Editing a helical minibinder against a Deinococcus VapC toxin

The starting design was a 64-residue minibinder that laid its first and third helices against a mostly helical surface of its target, a Deinococcus VapC family toxin from a type II toxin-antitoxin system. All structures and binding changes described here were predicted by computation, and none was observed in an experiment.

Target sequence: MNVALDTNILIEIRGGQPRAAKCATLVAIHLASGNRVLISNVVYAELLAGAGTTPPALDALLAQYGIRRHRSVHSSEWERAGVAFQGYAARRRAGKAPPPRRILADFLIGAHAEAYADALMTLNPSDFSTDFPGLPLIVP

Starting design: EIEKIAKKLLKVVDTGDEDEVDELIDELEEIEEAAKDDEKMRKLAKILFPVLFMILKQIKEKKQ

Structure prediction before any mutation:
Amino acid sequence: MNVALDTNILIEIRGGQPRAAKCATLVAIHLASGNRVLISNVVYAELLAGAGTTPPALDALLAQYGIRRHRSVHSSEWERAGVAFQGYAARRRAGKAPPPRRILADFLIGAHAEAYADALMTLNPSDFSTDFPGLPLIVP
Amino acid sequence: EIEKIAKKLLKVVDTGDEDEVDELIDELEEIEEAAKDDEKMRKLAKILFPVLFMILKQIKEKKQ
Repeated sequence: MNVALDTNILIEIRGGQPRAAKCATLVAIHLASGNRVLISNVVYAELLAGAGTTPPALDALLAQYGIRRHRSVHSSEWERAGVAFQGYAARRRAGKAPPPRRILADFLIGAHAEAYADALMTLNPSDFSTDFPGLPLIVP
Repeated sequence: EIEKIAKKLLKVVDTGDEDEVDELIDELEEIEEAAKDDEKMRKLAKILFPVLFMILKQIKEKKQ
């Protein structure tokens, strides 16, 4: 079983936020069960874009928690993300998408998890449930 | 048997029992020592130690 992580899981762990221990424990449980825990290139980029880290420091954090970086090169996940965003944008133009405004990165994270994982772990399940309804979500 | 320790971690996160965290650290140290020749088991143990220390830190911060 592959479990993909949304960016906010690692931000929570790195920042020692209230749910950090729960997030880290769930990651550890999946690894101990023989499952893989991974992040996409988009998640890796978002973590680096945050202040206070470097590629070596981020790589060390991933290694500390047994989290693998998945360097996908397939175009199909990018197409899926773009198509999913088109649907969201149409709903937004029709006044049928609640705020806040969503960004393409979330759709790339969802599309990657749909293609390469059995579930996505996230603190914001509403970001994925409408546009990726068949993607199982783990909420710490 | 590391999977059992990891599942106990989930319960300890909810209870906030420092003594139980200390016991799990001791159990994990014993497993790591016993698994010297099992690289996979040793790597899993090393992933769990940071989690146990994070839990302990959060318990102590809540008591301040």

From the binder's first helix, Ala6, Leu10 and Val13 covered the target's Lys22, Thr25 and Ile29. Along the third, Leu44 and Ile47 met the target's Leu31, with Ile47 also reaching Tyr65 and Gly66 and Pro50 resting on Gln64. The binder's Val51 and Met54 lay over the target's Ala20, Ala21, Ala24 and Thr25, and its Gln58 hydrogen-bonded to the backbone of Gln17 and Ala21. Below, edited residues are always the binder's, and the residues they touch are the target's.

1. The first candidate combined Leu44Phe and Ile47Met, replacing two residues that shared Leu31. It was a poorer predicted binder than the starting design, and no reliable pose emerged. Both replacements were still hydrophobic, so the trouble may have been the shape of an aromatic ring or a longer, flexible chain.

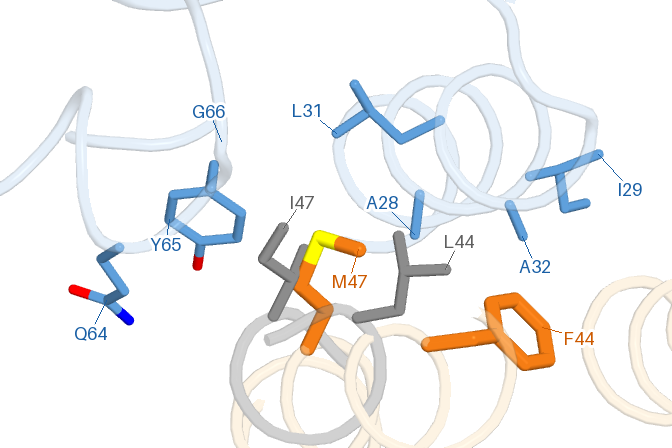
Leu44Phe and Ile47Met near the target's Leu31, Ala32 and Tyr65, with old side chains gray, new ones orange and target residues blue. Here and below, any dashes link polar atoms that lie close in one sampled model; the description keeps to bonds found in a majority of the models.

2. Lys46Ala and Leu48Gln changed residues that only grazed Gln64 and Ala28, respectively. This candidate was inferior by the score and could not be placed with confidence. Such light contacts explain little, though a polar glutamine may have disturbed packing within the binder.

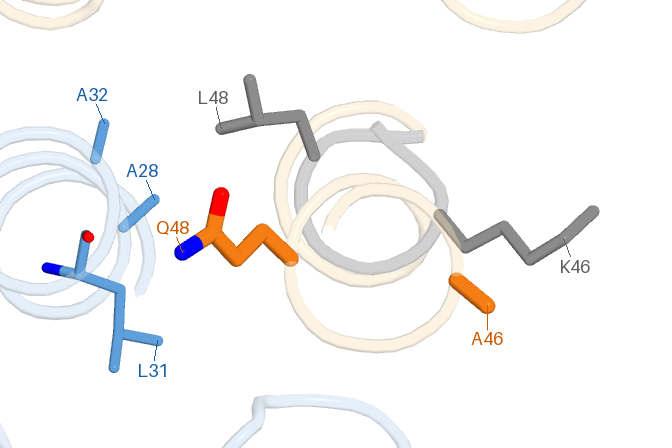
Lys46Ala and Leu48Gln, overlaid on the earlier design's pose, with the target's Ala28, Leu31 and Ala32.

3. Ala6Met, Leu44Met, Pro50His and Gln58Trp came together. The old residues had touched Ile29, Leu31, Gln64 and the backbone of Gln17 and Ala21, in that order. The result was a poorer predicted binder with an uncertain pose. Added bulk or the loss of glutamine's hydrogen-bonding amide could each have contributed.

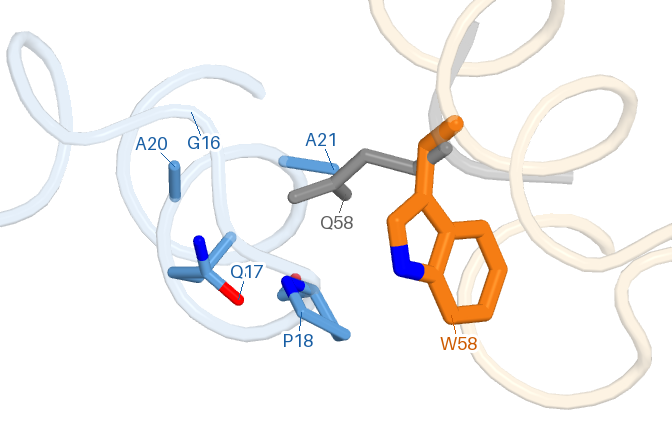
Gln58Trp beside the target's Gln17, Pro18 and Ala21.

4. Val13Thr altered a residue lying on Lys22 and Thr25, while Leu52Met altered one with no lasting target contact. The candidate was a far better predicted binder and became the current lead, carrying both edits forward. Thr13 now sat on Ala21, Met52 stayed off the target, and the binder's Lys7 gained a contact with Ile29. Threonine keeps valine's branched shape but adds a hydroxyl, which may suit this partly polar edge. Methionine could equally have helped from within the binder.

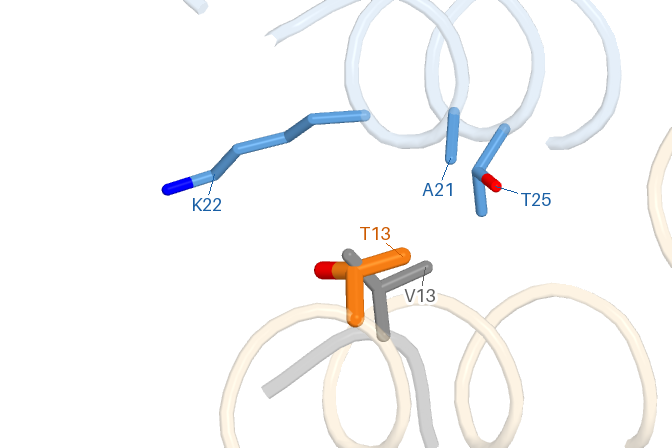
Val13Thr with the target's Ala21, Lys22 and Thr25.

5. Next came Glu3Lys, Gly16Leu, Val21Leu and Leu44Ile. Glu3 had leaned on Ala32 and Ser33, hydrogen-bonding to the latter, and Leu44 had touched Leu31 and Ala32; the other two had no regular partner. Against the current lead this was far inferior by the score, with no dependable pose. One possible cause was the loss of Gly16, since a loop glycine can adopt backbone angles that leucine resists.

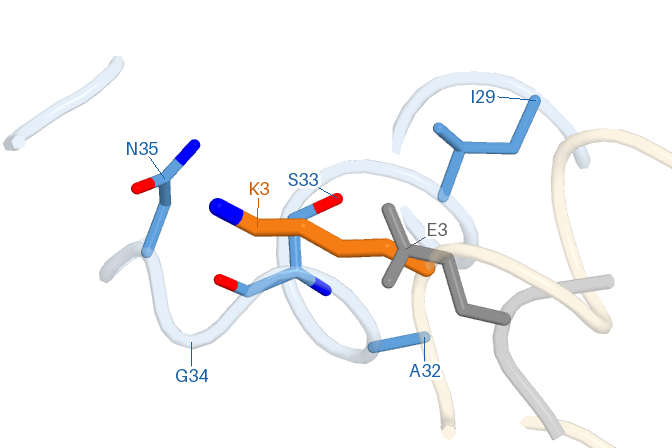
Glu3Lys, overlaid on the earlier design's pose, near the target's Ala32 and Ser33.

6. Leu10Val, Leu44Gln, Ile47Leu and Pro50Leu all fell in the interface. Leu10 had spanned Lys22, Thr25, Leu26 and Ile29, while the others covered Leu31, Ala32 and Gln64 through Gly66. A much poorer predicted binder resulted. Val10 kept only Thr25 and Ile29, Gln44 traded its packing for a hydrogen bond to the Leu31 backbone, and Leu47 lay on Ala28 and Tyr65. Leu50 added Tyr65 as the binder's Val51 lost it, and Gln58 gained a bond to the Pro18 backbone. The new hydrogen bonds apparently did not repay the thinner hydrophobic cover.

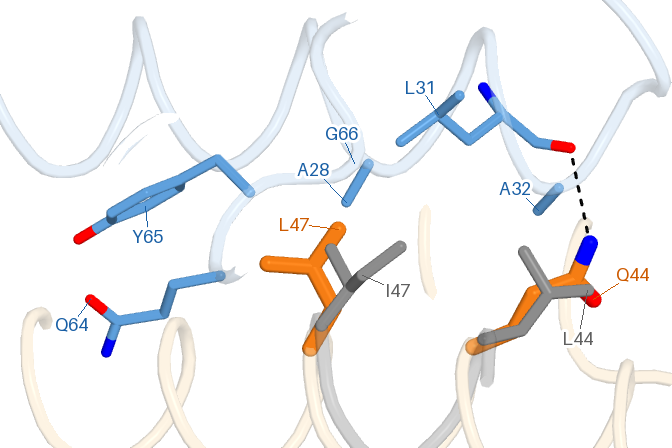
Leu44Gln and Ile47Leu among the target's Ala28, Leu31, Ala32 and Tyr65.

7. Gly16Leu was paired with Asp22Lys, in the binder's second helix. Neither old residue held a steady contact with the target. The candidate was a far poorer predicted binder, and its placement was unresolved. Contacts cannot account for this. A second loss involving Gly16Leu suggested a strained loop, although the charge reversal could also have unsettled the fold.

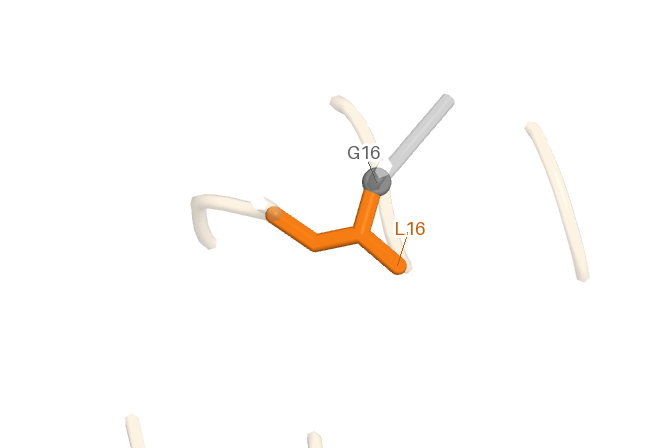
Gly16Leu, with no target residue near enough to be drawn.

8. Val12Ile added a carbon at a position clear of the target, and Leu44Ile moved the branch point of the side chain on Leu31 and Ala32. By the score, the pair was far inferior to the current lead. No trustworthy pose was found, and the contacts leave it unclear whether one of these conservative edits or their combination was responsible.

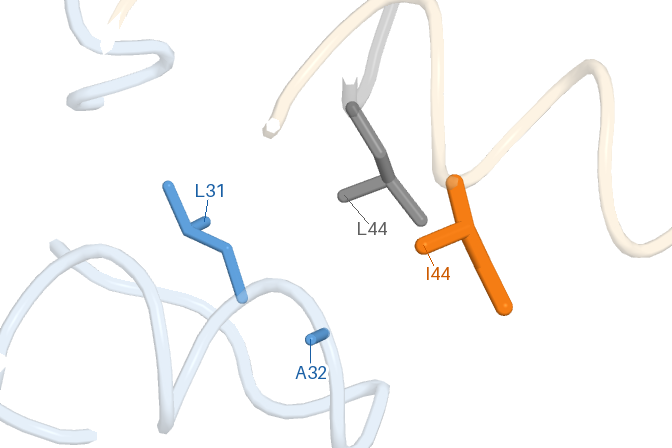
Leu44Ile next to the target's Leu31 and Ala32.

9. This candidate carried Leu9Ser, Pro50Arg, Met54Tyr and Ile55Val. Leu9 had brushed Thr25, Pro50 had rested on Gln64, Met54 had covered Ala20, Ala21 and Ala24, and Ile55 had touched Ala21. It proved a much poorer predicted binder, without a settled pose. Alanines let a partner helix come close, so a rigid tyrosine may have fitted less easily than methionine, though any of the other edits could have mattered.

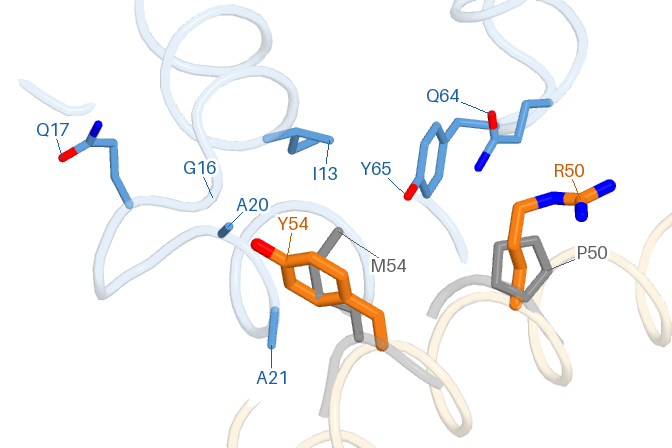
Met54Tyr and Pro50Arg near the target's Ala20, Ala21, Gln64 and Tyr65.

10. Asp14Leu, Lys46Leu, Ile47Leu and Gln58Arg were tried together. Asp14 had just reached Lys22, Lys46 had no stable partner, Ile47 had lain on Leu31, Tyr65 and Gly66, and Gln58 had bonded to the Gln17 backbone. The candidate was far inferior by the score, and its position on the target was uncertain. Removing a negative charge near Lys22 and reshaping two established contacts were all plausible costs.

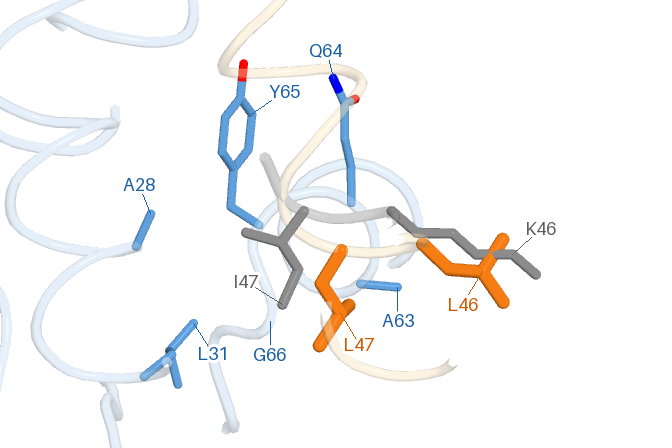
Lys46Leu and Ile47Leu, overlaid on the earlier design's pose, with the target's Leu31, Gln64, Tyr65 and Gly66.

11. Leu44Lys and Val51Asn put polar side chains where leucine had met Leu31 and Ala32 and valine had met Ala24, Thr25 and Tyr65. This made a far poorer predicted binder, for which no convincing pose appeared. Burying a charge and an amide against largely nonpolar surface probably cost more in lost hydration than it returned.

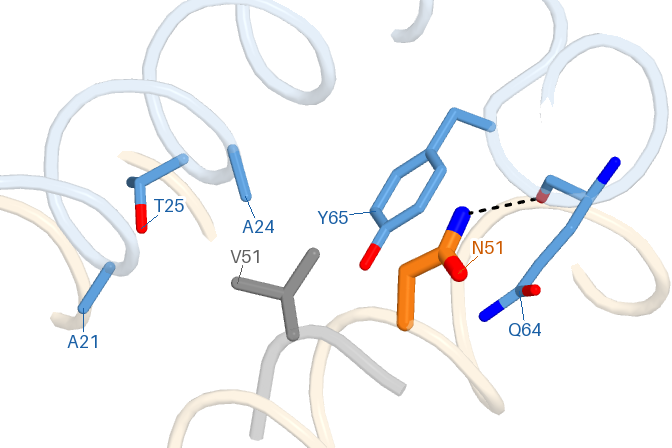
Val51Asn facing the target's Ala24, Thr25 and Tyr65.

12. Lys43Leu changed a residue with no consistent target contact, and Pro50Thr changed the one on Gln64. The candidate was superior by the score, and both edits passed into the current lead. Leu43 lightly touched Ala63, Gln64 and Gly66, and Thr50 grazed Tyr65. The binder's Lys40 gained a hydrogen bond to the Leu31 backbone and its Leu44 reached Ala28. Its Ile47 left Leu31, while its Val51 exchanged Thr25 and Tyr65 for Ala21. The third helix seems to have reseated, perhaps through the new leucine or the removal of a helix-bending proline, although earlier candidates lacking that proline had lost.

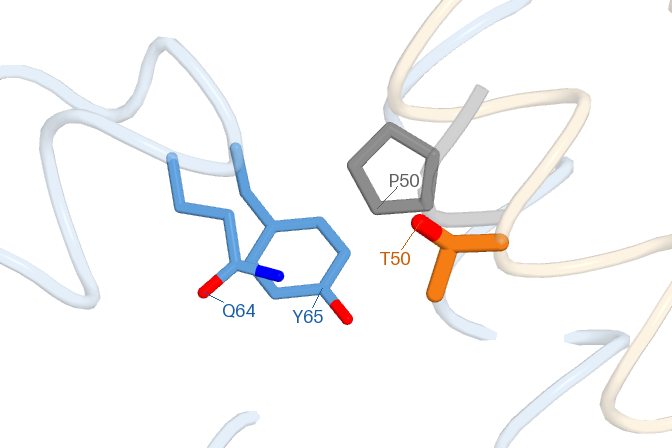
Pro50Thr beside the target's Gln64 and Tyr65.

13. Lys40Gln, Leu44Val, Ile47Val and Ile55Thr shortened four side chains. Lys40 had bonded to the Leu31 backbone, Leu44 had covered Ala28, Leu31 and Ala32, Ile47 had touched Tyr65, and Ile55 had skimmed Ala21. The outcome was a poorer predicted binder. Gln40 lost the hydrogen bond, Val44 lost Ala28, and Thr55 still skimmed Ala21. Val47 added Ala28 and Leu31, the binder's Thr50 settled on Gln64 and Tyr65, and its Val51 moved from Ala21 to Thr25. These gains may not have offset the missing bond and reduced hydrophobic bulk.

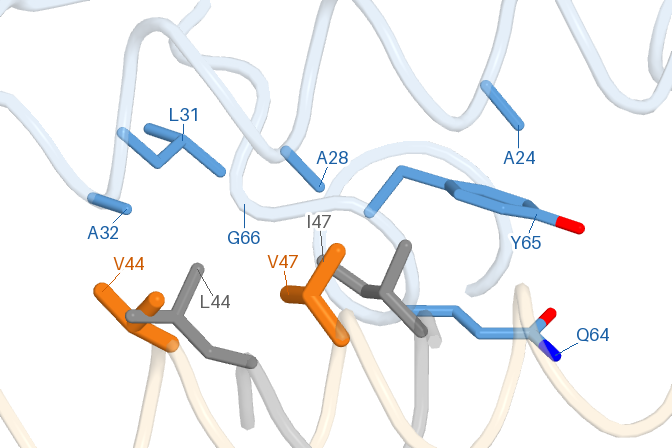
Leu44Val and Ile47Val with the target's Ala28, Leu31, Ala32 and Tyr65.

14. Glu3Lys, Leu44Ile and Ile55Val returned, now with Val51Ala. Glu3 had touched Ala32 and bonded to Ser33, Leu44 had covered Ala28, Leu31 and Ala32, Val51 had lain on Ala21 and Ala24, and Ile55 had brushed Ala21. This was a better predicted binder, so the current lead took on all four edits. Lys3 kept the packing without the hydrogen bond, Ile44 held Leu31 and Ala32, and Ala51 and Val55 made only light contact. The binder's Ile47 gained Ala24, and its Gln58 bonded to the Pro18 backbone. Smaller side chains may have let the helix nestle against the target's alanines. Three of these edits had appeared in losing candidates, so those losses probably reflected their companions or the earlier background.

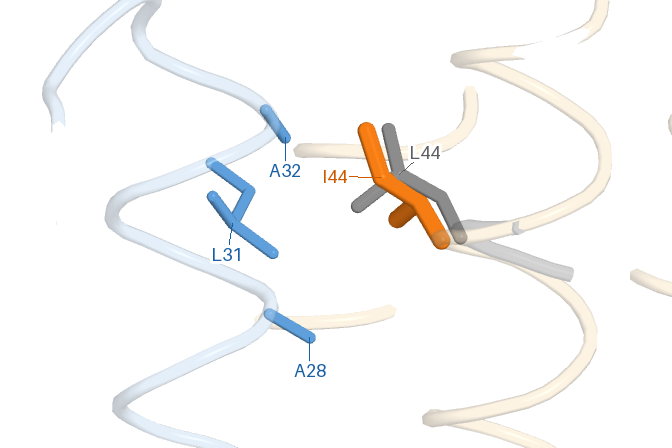
Leu44Ile against the target's Ala28, Leu31 and Ala32.

15. Leu10His and Ile47Glu replaced the leucine on Lys22, Thr25, Leu26 and Ile29 and the isoleucine on Ala24, Ala28 and Tyr65. The candidate was far inferior by the score and had no well-defined pose. Each contacting helix had exchanged a central hydrophobic residue for a polar or charged one, which likely made burial costly.

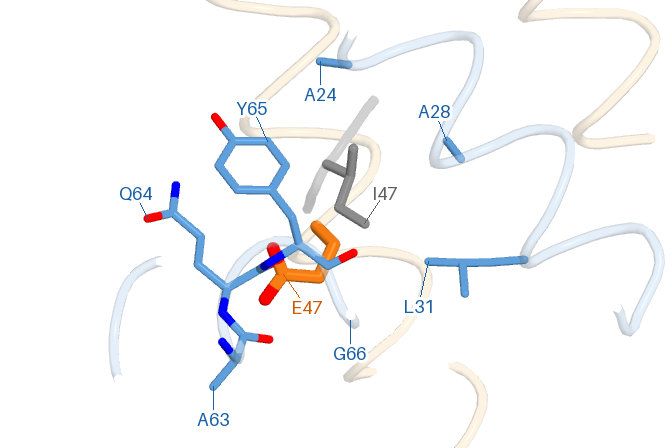
Ile47Glu, overlaid on the earlier design's pose, near the target's Ala24, Ala28 and Tyr65.

16. Ala6Tyr, Lys7Phe and Leu48Tyr introduced aromatic rings, alongside Thr50Ser. Ala6 had sat on Ile29, with Lys7 grazing it; Leu48 had lain on Ala28, and Thr50 had brushed Gln64 and Tyr65. The candidate was a much poorer predicted binder and could not be positioned reliably. Crowding around Ala28 and Ile29 was a plausible cause, though the edits were not separated.

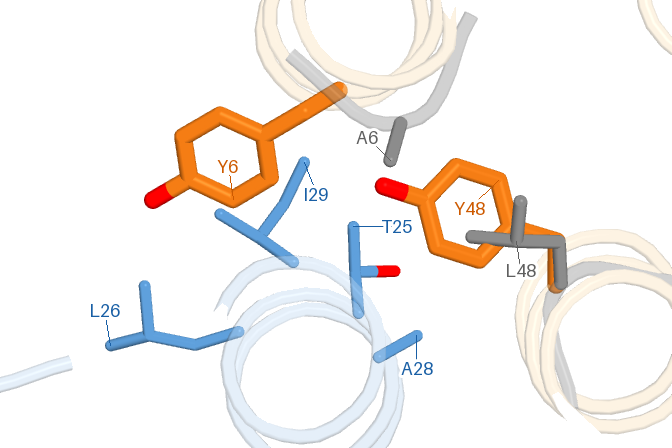
Ala6Tyr and Leu48Tyr by the target's Thr25, Ala28 and Ile29.

Candidate 14 was the best design overall, a far better predicted binder than the start, with a confidently modelled interface. It carried Glu3Lys, Val13Thr, Lys43Leu, Leu44Ile, Pro50Thr, Val51Ala, Leu52Met and Ile55Val.

Final design: EIKKIAKKLLKVTDTGDEDEVDELIDELEEIEEAAKDDEKMRLIAKILFTAMFMVLKQIKEKKQ

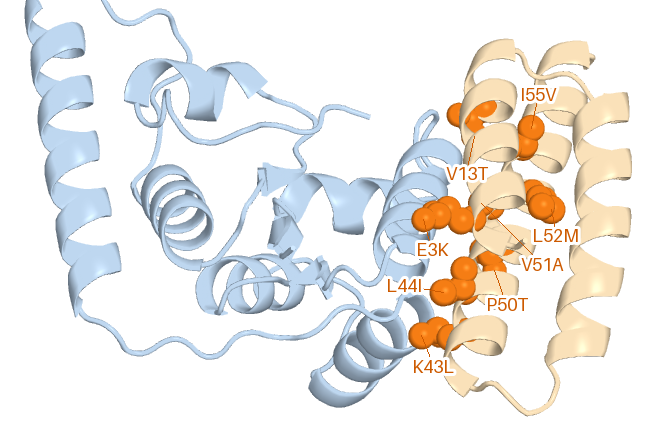
The final complex, with the target pale blue, the binder pale orange and side chains that differ from the start as orange spheres.

The predictions favor a close aliphatic fit along the target helix from Ala20 to Ser33. On the binder, that means leucine at 10 across Lys22, Thr25, Leu26 and Ile29, a small residue at 6 against Ile29, and leucine or isoleucine at 44 on Leu31 and Ala32. Ile47, Leu48 and Met54 cover the target's alanines, with Ile47 also reaching Tyr65. Polar groups suit the margins, where the binder's Asp14 forms a salt bridge with Lys22, its Lys40 bonds to the Leu31 backbone, and its Gln58 bonds to the backbone of Gln17 and Pro18.

The favored combinations also had Thr13 with Met52, Leu43 with Thr50, and small side chains at 51 and 55, though no edit was tested alone. The predictions argue against new aromatic bulk in the interface, polar or charged residues at binder positions 10, 44, 47 and 51, and replacing the binder's loop glycine at 16.